Nanobody design against a Streptomycetaceae OmpR/PhoB-type domain

The site on this OmpR/PhoB-type domain-containing protein posed a problem of mixed chemistry. Its helices and nearby loops presented many arginines, each with a charged tip on a flexible hydrocarbon stem, interspersed with alanines and threonines. A binder covering such a surface must compensate for the water it displaces.

Target sequence: MALRYPRLDALFSDHPAPARRPAPRPAPAPGLVVDTEQRTVTVEGRPVTMPYLEFELLAHLVGNPLRVHSRRQLMENVWGRPDSGDSRTVATHIARIRRKLGPGHREAIATVRQIGYKYDPRLARTA

Starting nanobody (VHH): QVQLQESGGGLVQAGGSLRLSCAASGRISSIIAMGWYRQAPGKERELVATIFSDGIIDYADSVRGRFTIARDNAKNTVYLQMNSLNPEDTAVYYCNADWVNEYTDYNREYWGQGTQVTVSS

In silico complex, binder last:
């Protein structure tokens, strides 16, 4: 019935349908707070200043825990442009983030060898 | 693949200065950052300063304005000029480098052996 006319099924639900719920994401490691509304980062109570793209990259990783992101995916999703062959842009920003997160939390920004990077809160060494 | 050699540590009175050096050798063309960490007794190792291959420099707040990091590309050496030293700067200072495999986007870190800096009151 709705299939006989494109407006009904192909276009949309006419009433709220239950959205598919994503699986619960792991919580960020204790002591790391990334506030996307205020654009602030706090590590073990210490505020950490991050330039725009470092913050965007960290927020993207923390917001998608355990997911491995390739360089290409990060260029597209964080920089908003295709991977142009500048292989050091993502790696340099990862290095800056790790250095600013400090010794317990830098471990959670993991390199997955030959694939990409992920945020894994289980790897943080918290106080 | 990369070797880091620190030098320049020692004993200095409060208010004094020291200059640390870190020479890199090996597969150095893939280094994207070099810098310094320090570790005081009973404390975790902490970042002091970093210089990136694109010229960006970051300092820890506790050393900003007193320490200066610089790079000599011809010698593949990074220097840390430490001025206005105080006893809280006493630590083992470690050179560190971030290295990237350009074919696989794989990061590695390399560390020096460390050099002792002692600031007497």
């Amino acid at each position: 019935m709705a299939l006989r006319y494109p407006r009904l099924d192909a276009l949309f639900s006419d009433h709220p349908a239950p959205a598919r719920r994503p699986a619960p994401r792991p919580a960020p490691a204790p002591g790391l707070v990334v506030d996307t509304e205020q654009r602030t980062v706090t590590v073990e109570g210490r505020p950490v200043t991050m330039p725009y793209l470092e913050f965007e990259l960290l927020a993207h990783l923390v917001g998608n825990p355990l997911r491995v992101h390739s360089r290409r995916q990060l260029m597209e999703n964080v920089w908003g442009r295709p991977d142009s062959g500048d292989s050091r842009t993502v790696a340099t920003h990862i290095a800056r983030i790790r250095r600013k997160l400090g010794p317990g939390h830098r471990e959670a920004i993991a390199t997955v060898r030959q694939i990409g990077y992920k945020y894994d809160p289980r790897l943080a060494r918290t106080a | 693949q990369v070797q880091l050699q620190e030098s320049g540590g020692g004993l200095v009175q409060a208010g004094g200065s020291l200059r640390l050096s870190c020479a890199a050798s090996g597969r150095i063309s893939s280094i994207i950052a070099m810098g310094w960490y320090r570790q005081a007794p009973g404390k975790e190792r902490e970042l002091v300063a970093t210089i990136f291959s694109d010229g960006i420099i970051d300092y820890a707040d506790s050393v900003r304005g007193r320490f200066t990091i610089a790079r000599d590309n011809a010698k593949n050496t990074v220097y840390l000029q430490m001025n206005s030293l105080n006893p809280e700067d006493t630590a083992v200072y470690y050179c560190n480098a971030d290295w990237v495999n350009e074919y696989t986007d794989y990061n590695r870190e390399y560390w020096g052996q460390g050099t002792q800096v002692t600031v007497s009151s």

All structures and changes in binding described here were predicted by computation, and none was measured. Numbering is sequential along each chain, without an antibody scheme, and residues belong to the binder unless labelled as the target's. In each round, a script mutated the incumbent, the best design so far.

Round 1. I28T+E102S+D105G+N107F mainly altered CDR3. Ile28 had no stable contact, and Glu102 grazed target Ser87. Asp105 and Asn107 lay against target Arg71 and Ala91, respectively, and both hydrogen-bonded to target Tyr117, the former through backbone. The variant was a poorer predicted binder and could not be placed reliably. Losing the polar amide at position 107 may have contributed.

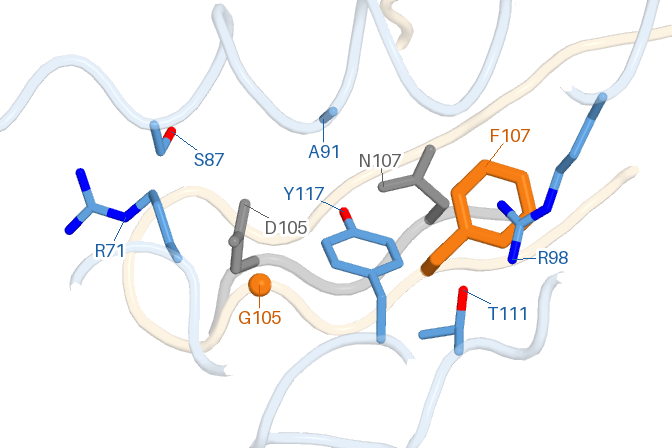
N107F and D105G near target Arg71, Arg98 and Tyr117, with old side chains gray, new ones orange and target residues blue. The close-ups each come from a single predicted structure, whose polar contacts are dashed; only those that persist from model to model count as bonds in the text.

Round 2. In S29T+D98V+Y106H, Ser29 had made a backbone hydrogen bond to target Arg88, Asp98 a salt bridge to target Arg99, and Tyr106 packing contacts with target Thr111 and Arg113. Predicted affinity was lower. The binding geometry was uncertain, but valine cannot form a salt bridge, which offered one plausible cause.

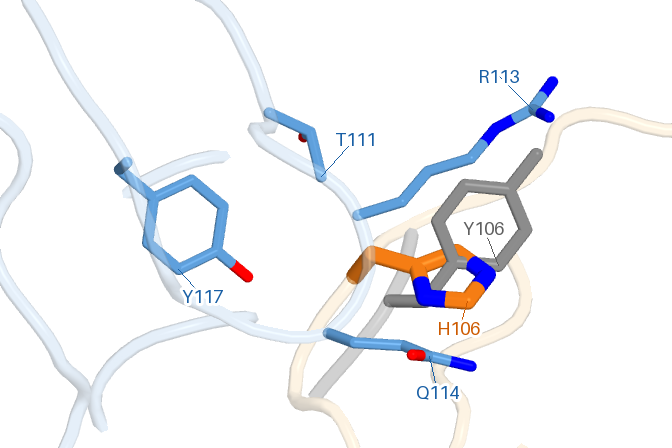
Y106H beside target Thr111, Arg113 and Gln114.

Round 3. A33E+F52E+D58Y+Y106Q replaced Ala33 and Asp58, which brushed target Arg99 and Lys100, and two aromatics: Phe52, resting on target Ala95 and Arg96, and Tyr106, on target Thr111 and Arg113. The result was far inferior by the score, with no dependable model of the complex. Lost ring packing or crowding at position 33 could have been responsible.

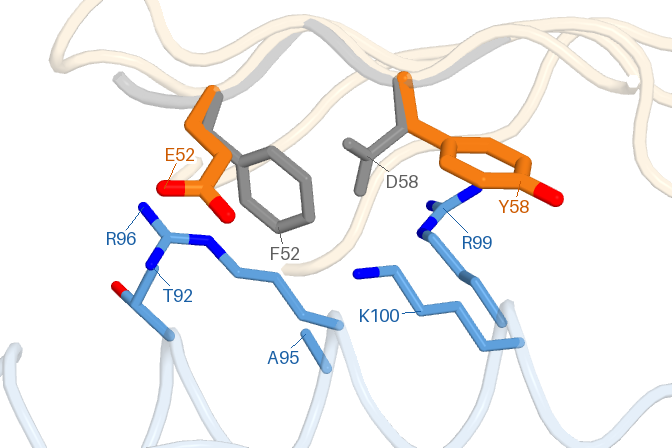
F52E and D58Y overlaid on the incumbent's pose near target Ala95, Arg96 and Lys100.

Round 4. S29T+D54N+D58N changed Ser29, backbone-bonded to target Arg88; Asp54, salt-bridged to target Arg96; and Asp58, at the fringe of target Lys100. The set was predicted to impair binding severely and yielded no trustworthy pose. Neutralizing two acids together may have weakened attraction to the basic surface, although no single mutation could be blamed.

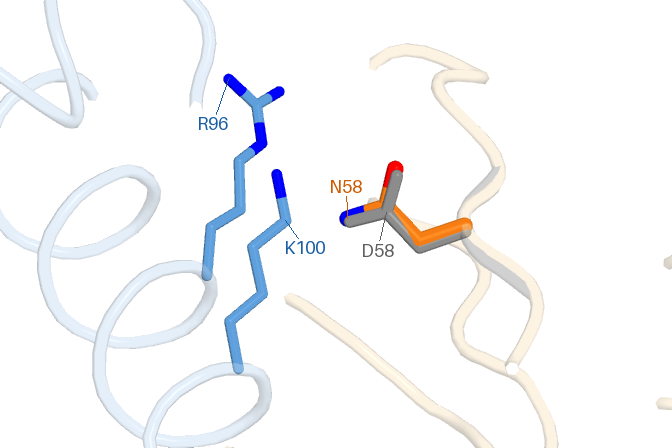
D58N overlaid on the incumbent's pose beside target Arg96 and Lys100.

Round 5. S30A+T50V+D98R altered Ser30, which skimmed target Arg88, and two partners of target Arg99: the binder's hydrogen-bonded Thr50 and salt-bridged Asp98. Predicted affinity was much lower, and the new contacts remained unresolved. Removing a hydroxyl and reversing a charge probably left that arginine with repulsion in place of polar support.

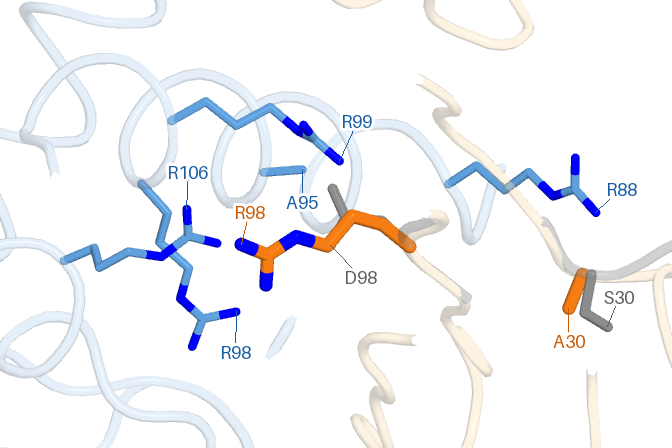
D98R and S30A superimposed on the incumbent's pose near target Arg88, Ala95 and Arg99.

Round 6. D105G+Y106D+N107D rewrote consecutive CDR3 residues that had together contacted target Arg71, Ala91, Thr111, Arg113 and Tyr117. The variant was superior by the score and replaced the starting design as incumbent. Gly105 kept the backbone bond to target Tyr117, while Asp106 lay against target Arg113 and bonded to the backbone of target Gln114. Asp107 formed a salt bridge with target Arg98 and hydrogen bonds with target Thr111 and Tyr117. This richer polar network plausibly explained the joint gain.

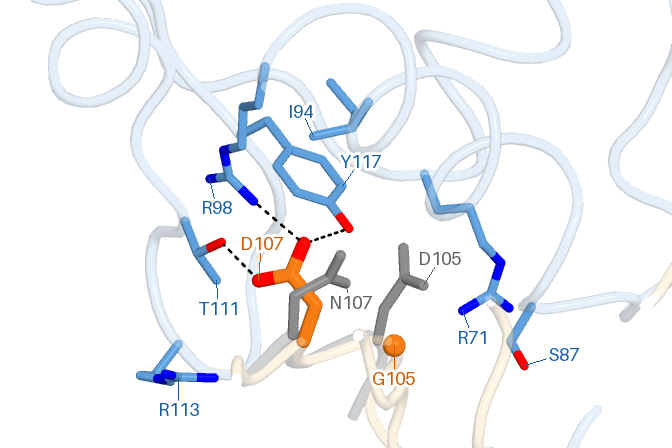
N107D and D105G among target Arg98, Thr111, Arg113 and Tyr117.

Round 7. S30M+F52R+T104E+E109Y changed the peripheral Ser30 and Thr104, along with Phe52, which rested on target Arg96, and Glu109, which paired with target Arg106. The mutations were predicted to destabilize the complex greatly, leaving no reliable pose. A lost salt bridge and a new cation facing arginine were likely liabilities.

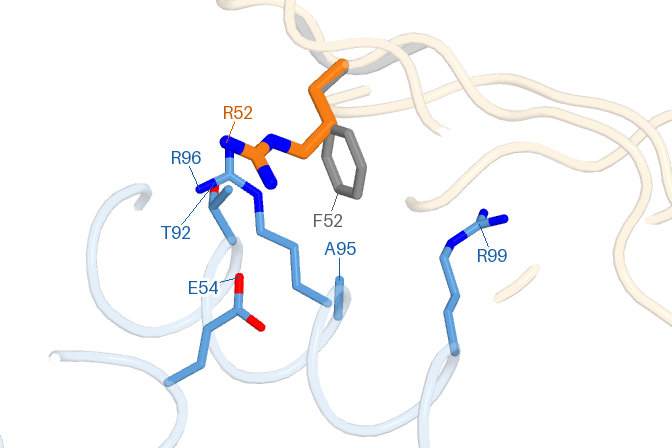
F52R overlaid on the incumbent's pose near target Ala95, Arg96 and Arg99.

Round 8. S29V+D54E+I56L+N96Y involved Ser29, backbone-bonded to target Arg88; Asp54 and Ile56, which respectively bridged to and grazed target Arg96; and Asn96, hydrogen-bonded to target Arg99. The variant was inferior by the score. Those interactions persisted, and Tyr96 and Tyr37 both pressed against target Arg99, but Thr50 lost its hold there and Asp98 left target Ala95. The added ring may have disturbed the fit around that arginine.

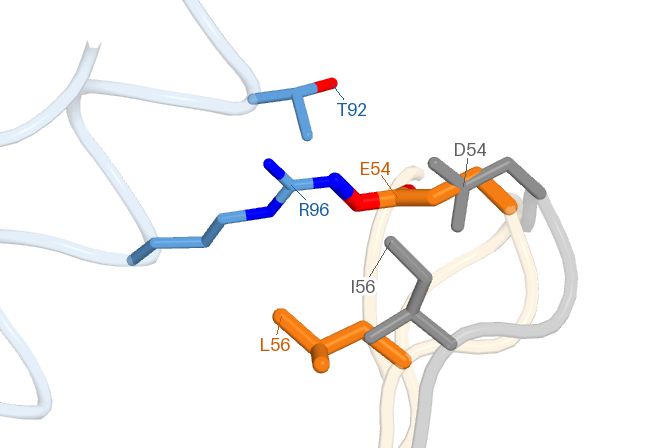
D54E and I56L beside target Thr92 and Arg96.

Round 9. N96Q+D107F replaced Asn96, bonded to target Arg99, and Asp107, which engaged target Arg98, Thr111 and Tyr117. This was a far poorer predicted binder, of uncertain orientation. Phenylalanine can supply neither the salt bridge nor the side-chain hydrogen bonds of aspartate, a probable cost, although the longer Gln96 could also have mattered.

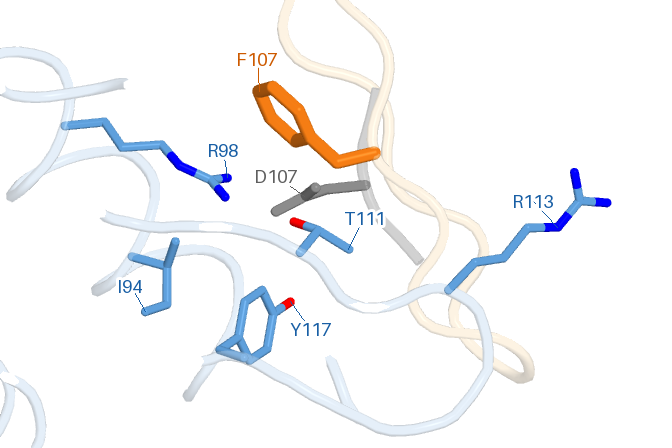
D107F among target Arg98, Thr111 and Tyr117.

Round 10. R108Y changed CDR3 Arg108, whose positive charge had sat close to target Arg113. The mutation was predicted to improve binding and was retained. Tyr108 packed against that same arginine, and framework Glu44 gained contact with target Pro103. The benefit, attributable here to one mutation, probably came from exchanging repulsion for an aromatic surface suited to a cation.

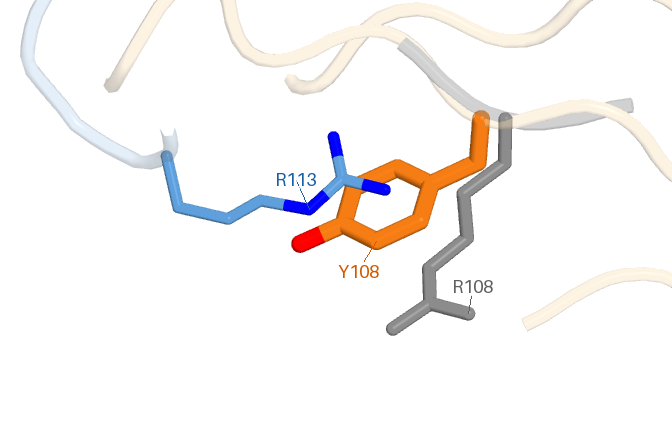
R108Y beside target Arg113.

Round 11. Before S30G+D54N+N96D+E102D, Ser30 grazed target Arg88, Asp54 paired with target Arg96, Asn96 hydrogen-bonded to target Arg99, and Glu102 made a backbone bond to target Ser87. Predicted affinity was higher, and all four mutations were carried forward. Asp96 now formed a salt bridge with target Arg99, and Asp102 formed another with target Arg88 while bonding to target Ser87. These gains apparently outweighed the contacts lost at binder positions 54 and 44.

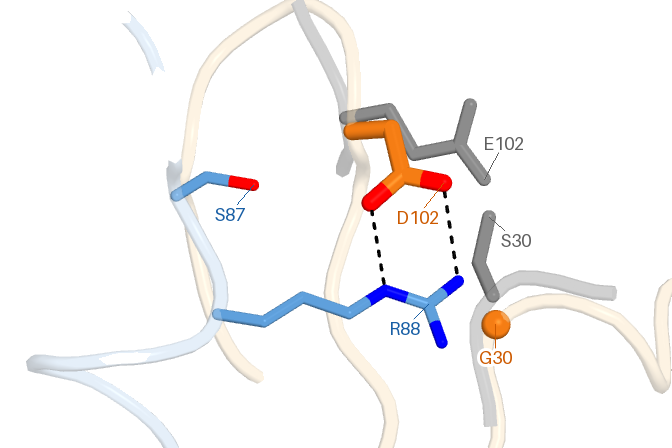
E102D and S30G near target Ser87 and Arg88.

Round 12. I32Y+D98Q+D102M replaced Ile32, nestled against target Arg88, Ala91 and Thr92, and the aspartates paired with target Arg99 and Arg88. The variant was markedly inferior by the score, and its contacts could not be assigned. Removing two salt bridges was a likely cause, perhaps compounded by extra bulk at position 32.

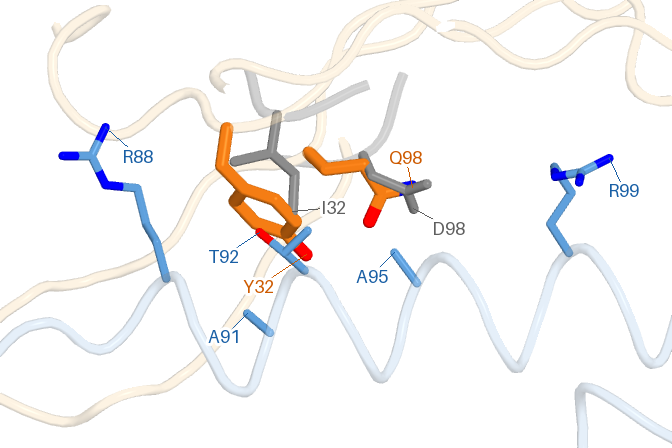
I32Y and D98Q near target Arg88, Ala91 and Arg99.

Round 13. D96N+T104D+D107Y altered Asp96 and Asp107, salt-bridged to target Arg99 and Arg98, and Thr104, which skirted target Arg71 and Gln114. Predicted affinity fell steeply. Asn96 retained a hydrogen bond, and Asp104 stayed peripheral. Tyr107 packed against target Ala91, Ala95 and Tyr117 but lacked the aspartate's side-chain bonds. The new packing seemed a poor exchange for two ion pairs.

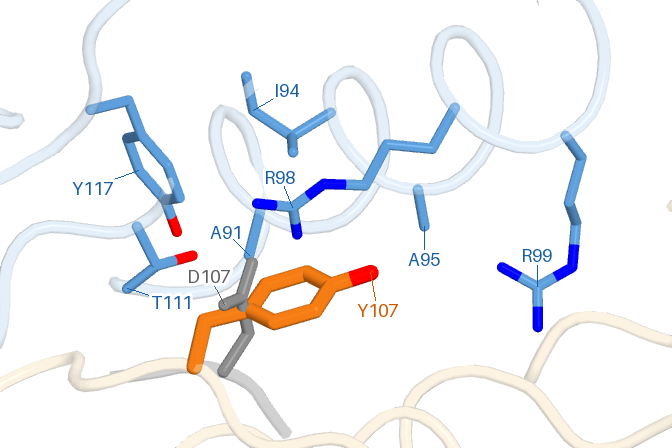
D107Y among target Ala91, Ala95, Arg98 and Tyr117.

Round 14. G35R+D102E changed Gly35, marginally in contact with target Arg99, and Asp102, the partner of target Ser87 and Arg88. The pair was predicted to impair binding strongly, and no convincing pose emerged. Because earlier incumbents had tolerated Glu102, a bulky cation near target Arg99 was the likelier culprit, though it was not tested alone.

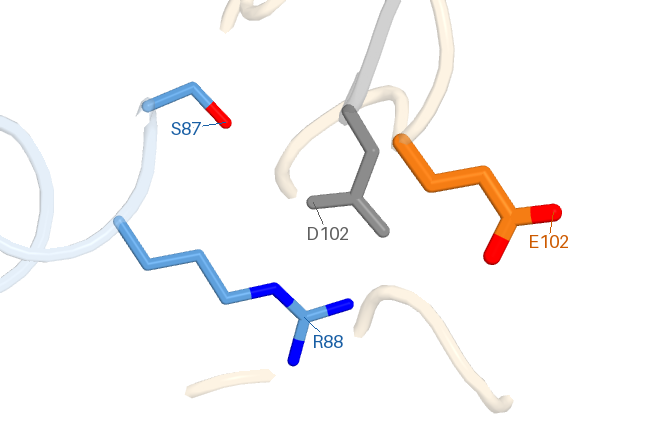
D102E superimposed on the incumbent's pose beside target Ser87 and Arg88.

Round 15. I28T+I56T substituted CDR1 Ile28, which lacked a persistent contact, and CDR2 Ile56, which leaned on target Arg96. The variant was a better predicted binder and became the incumbent. Thr28 remained unengaged and Thr56 kept the packing, so the contacts did not explain the gain.

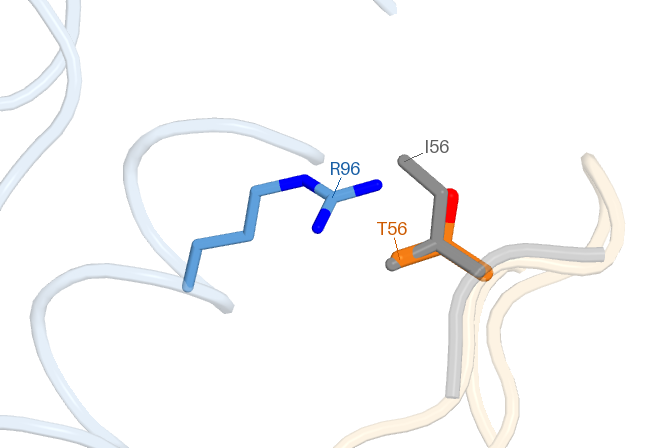
I56T beside target Arg96.

Round 16. T104D placed an acid where Thr104 had only brushed target Arg71. Predicted affinity was essentially unchanged, and the incumbent stood. Asp104 remained marginal, although Asp106 gained a salt bridge to target Arg113. Charge without a close partner apparently added little, which also suggested that the loss in round 13 arose from the other two mutations.

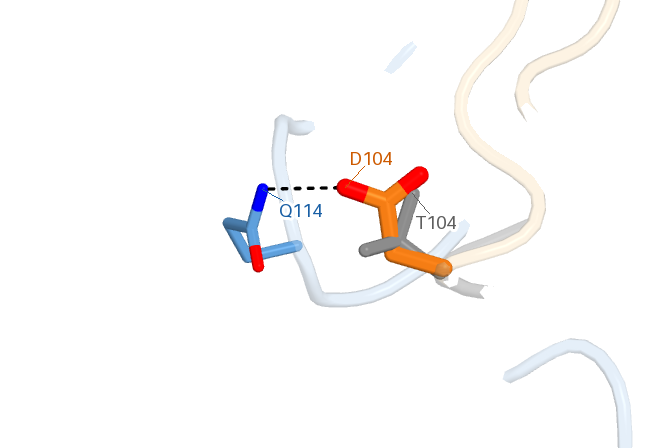
T104D beside target Gln114.

Round 17. D58H replaced CDR2 Asp58, then in slight contact with target Arg96. It was predicted to destabilize the complex and was discarded. His58 just reached target Lys100, and Thr56 lost its packing on target Arg96. The aspartate may have supplied longer-range attraction to these basic residues, consistent with rounds 3 and 4.

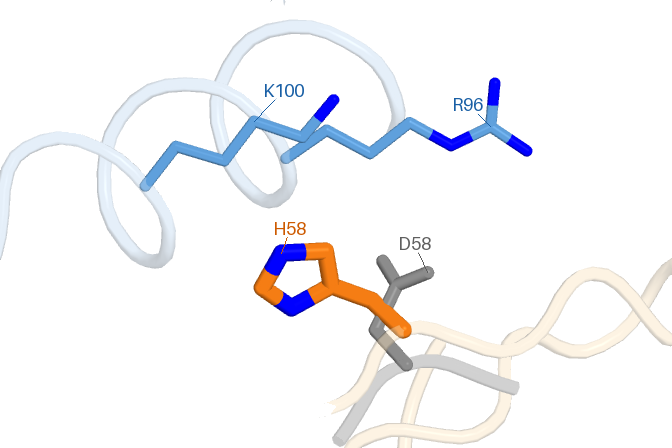
D58H near target Arg96 and Lys100.

The best design overall came from round 15 and carried I28T+S30G+D54N+I56T+N96D+E102D+D105G+Y106D+N107D+R108Y. It was a far better predicted binder than the starting nanobody, with a confidently modelled interface.

Final sequence: QVQLQESGGGLVQAGGSLRLSCAASGRTSGIIAMGWYRQAPGKERELVATIFSNGTIDYADSVRGRFTIARDNAKNTVYLQMNSLNPEDTAVYYCDADWVNDYTGDDYEYWGQGTQVTVSS

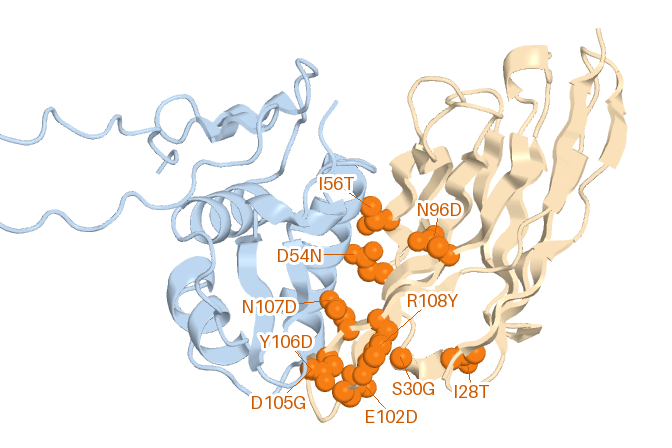
The final complex, with the target pale blue, the binder pale orange and side chains differing from the start as orange spheres.

The predictions favored an acidic CDR3 with carboxylates placed against particular arginines: Asp96 and Asp98 at target Arg99, Asp102 at target Arg88, Asp107 at target Arg98 and Arg113, and Glu109 at target Arg106. Hydrogen bonds supplemented these pairs, from Asp107 to target Thr111 and Tyr117, Asp106 to target Gln114, Thr50 to target Arg99, and Tyr37 to target Arg106. Aliphatic Ile32 and Val100 covered target Ala91, while aromatic Phe52 and Tyr108 lay against target Arg96 and Arg113.

The predictions disfavored cations facing the site, aromatic rings at positions 96 and 107, and removal of the acids at 58, 98 or 107, although most of that evidence came from combined mutations. An extra acid at the peripheral position 104 brought no computed benefit, suggesting that the placement of negative charge mattered more than its amount.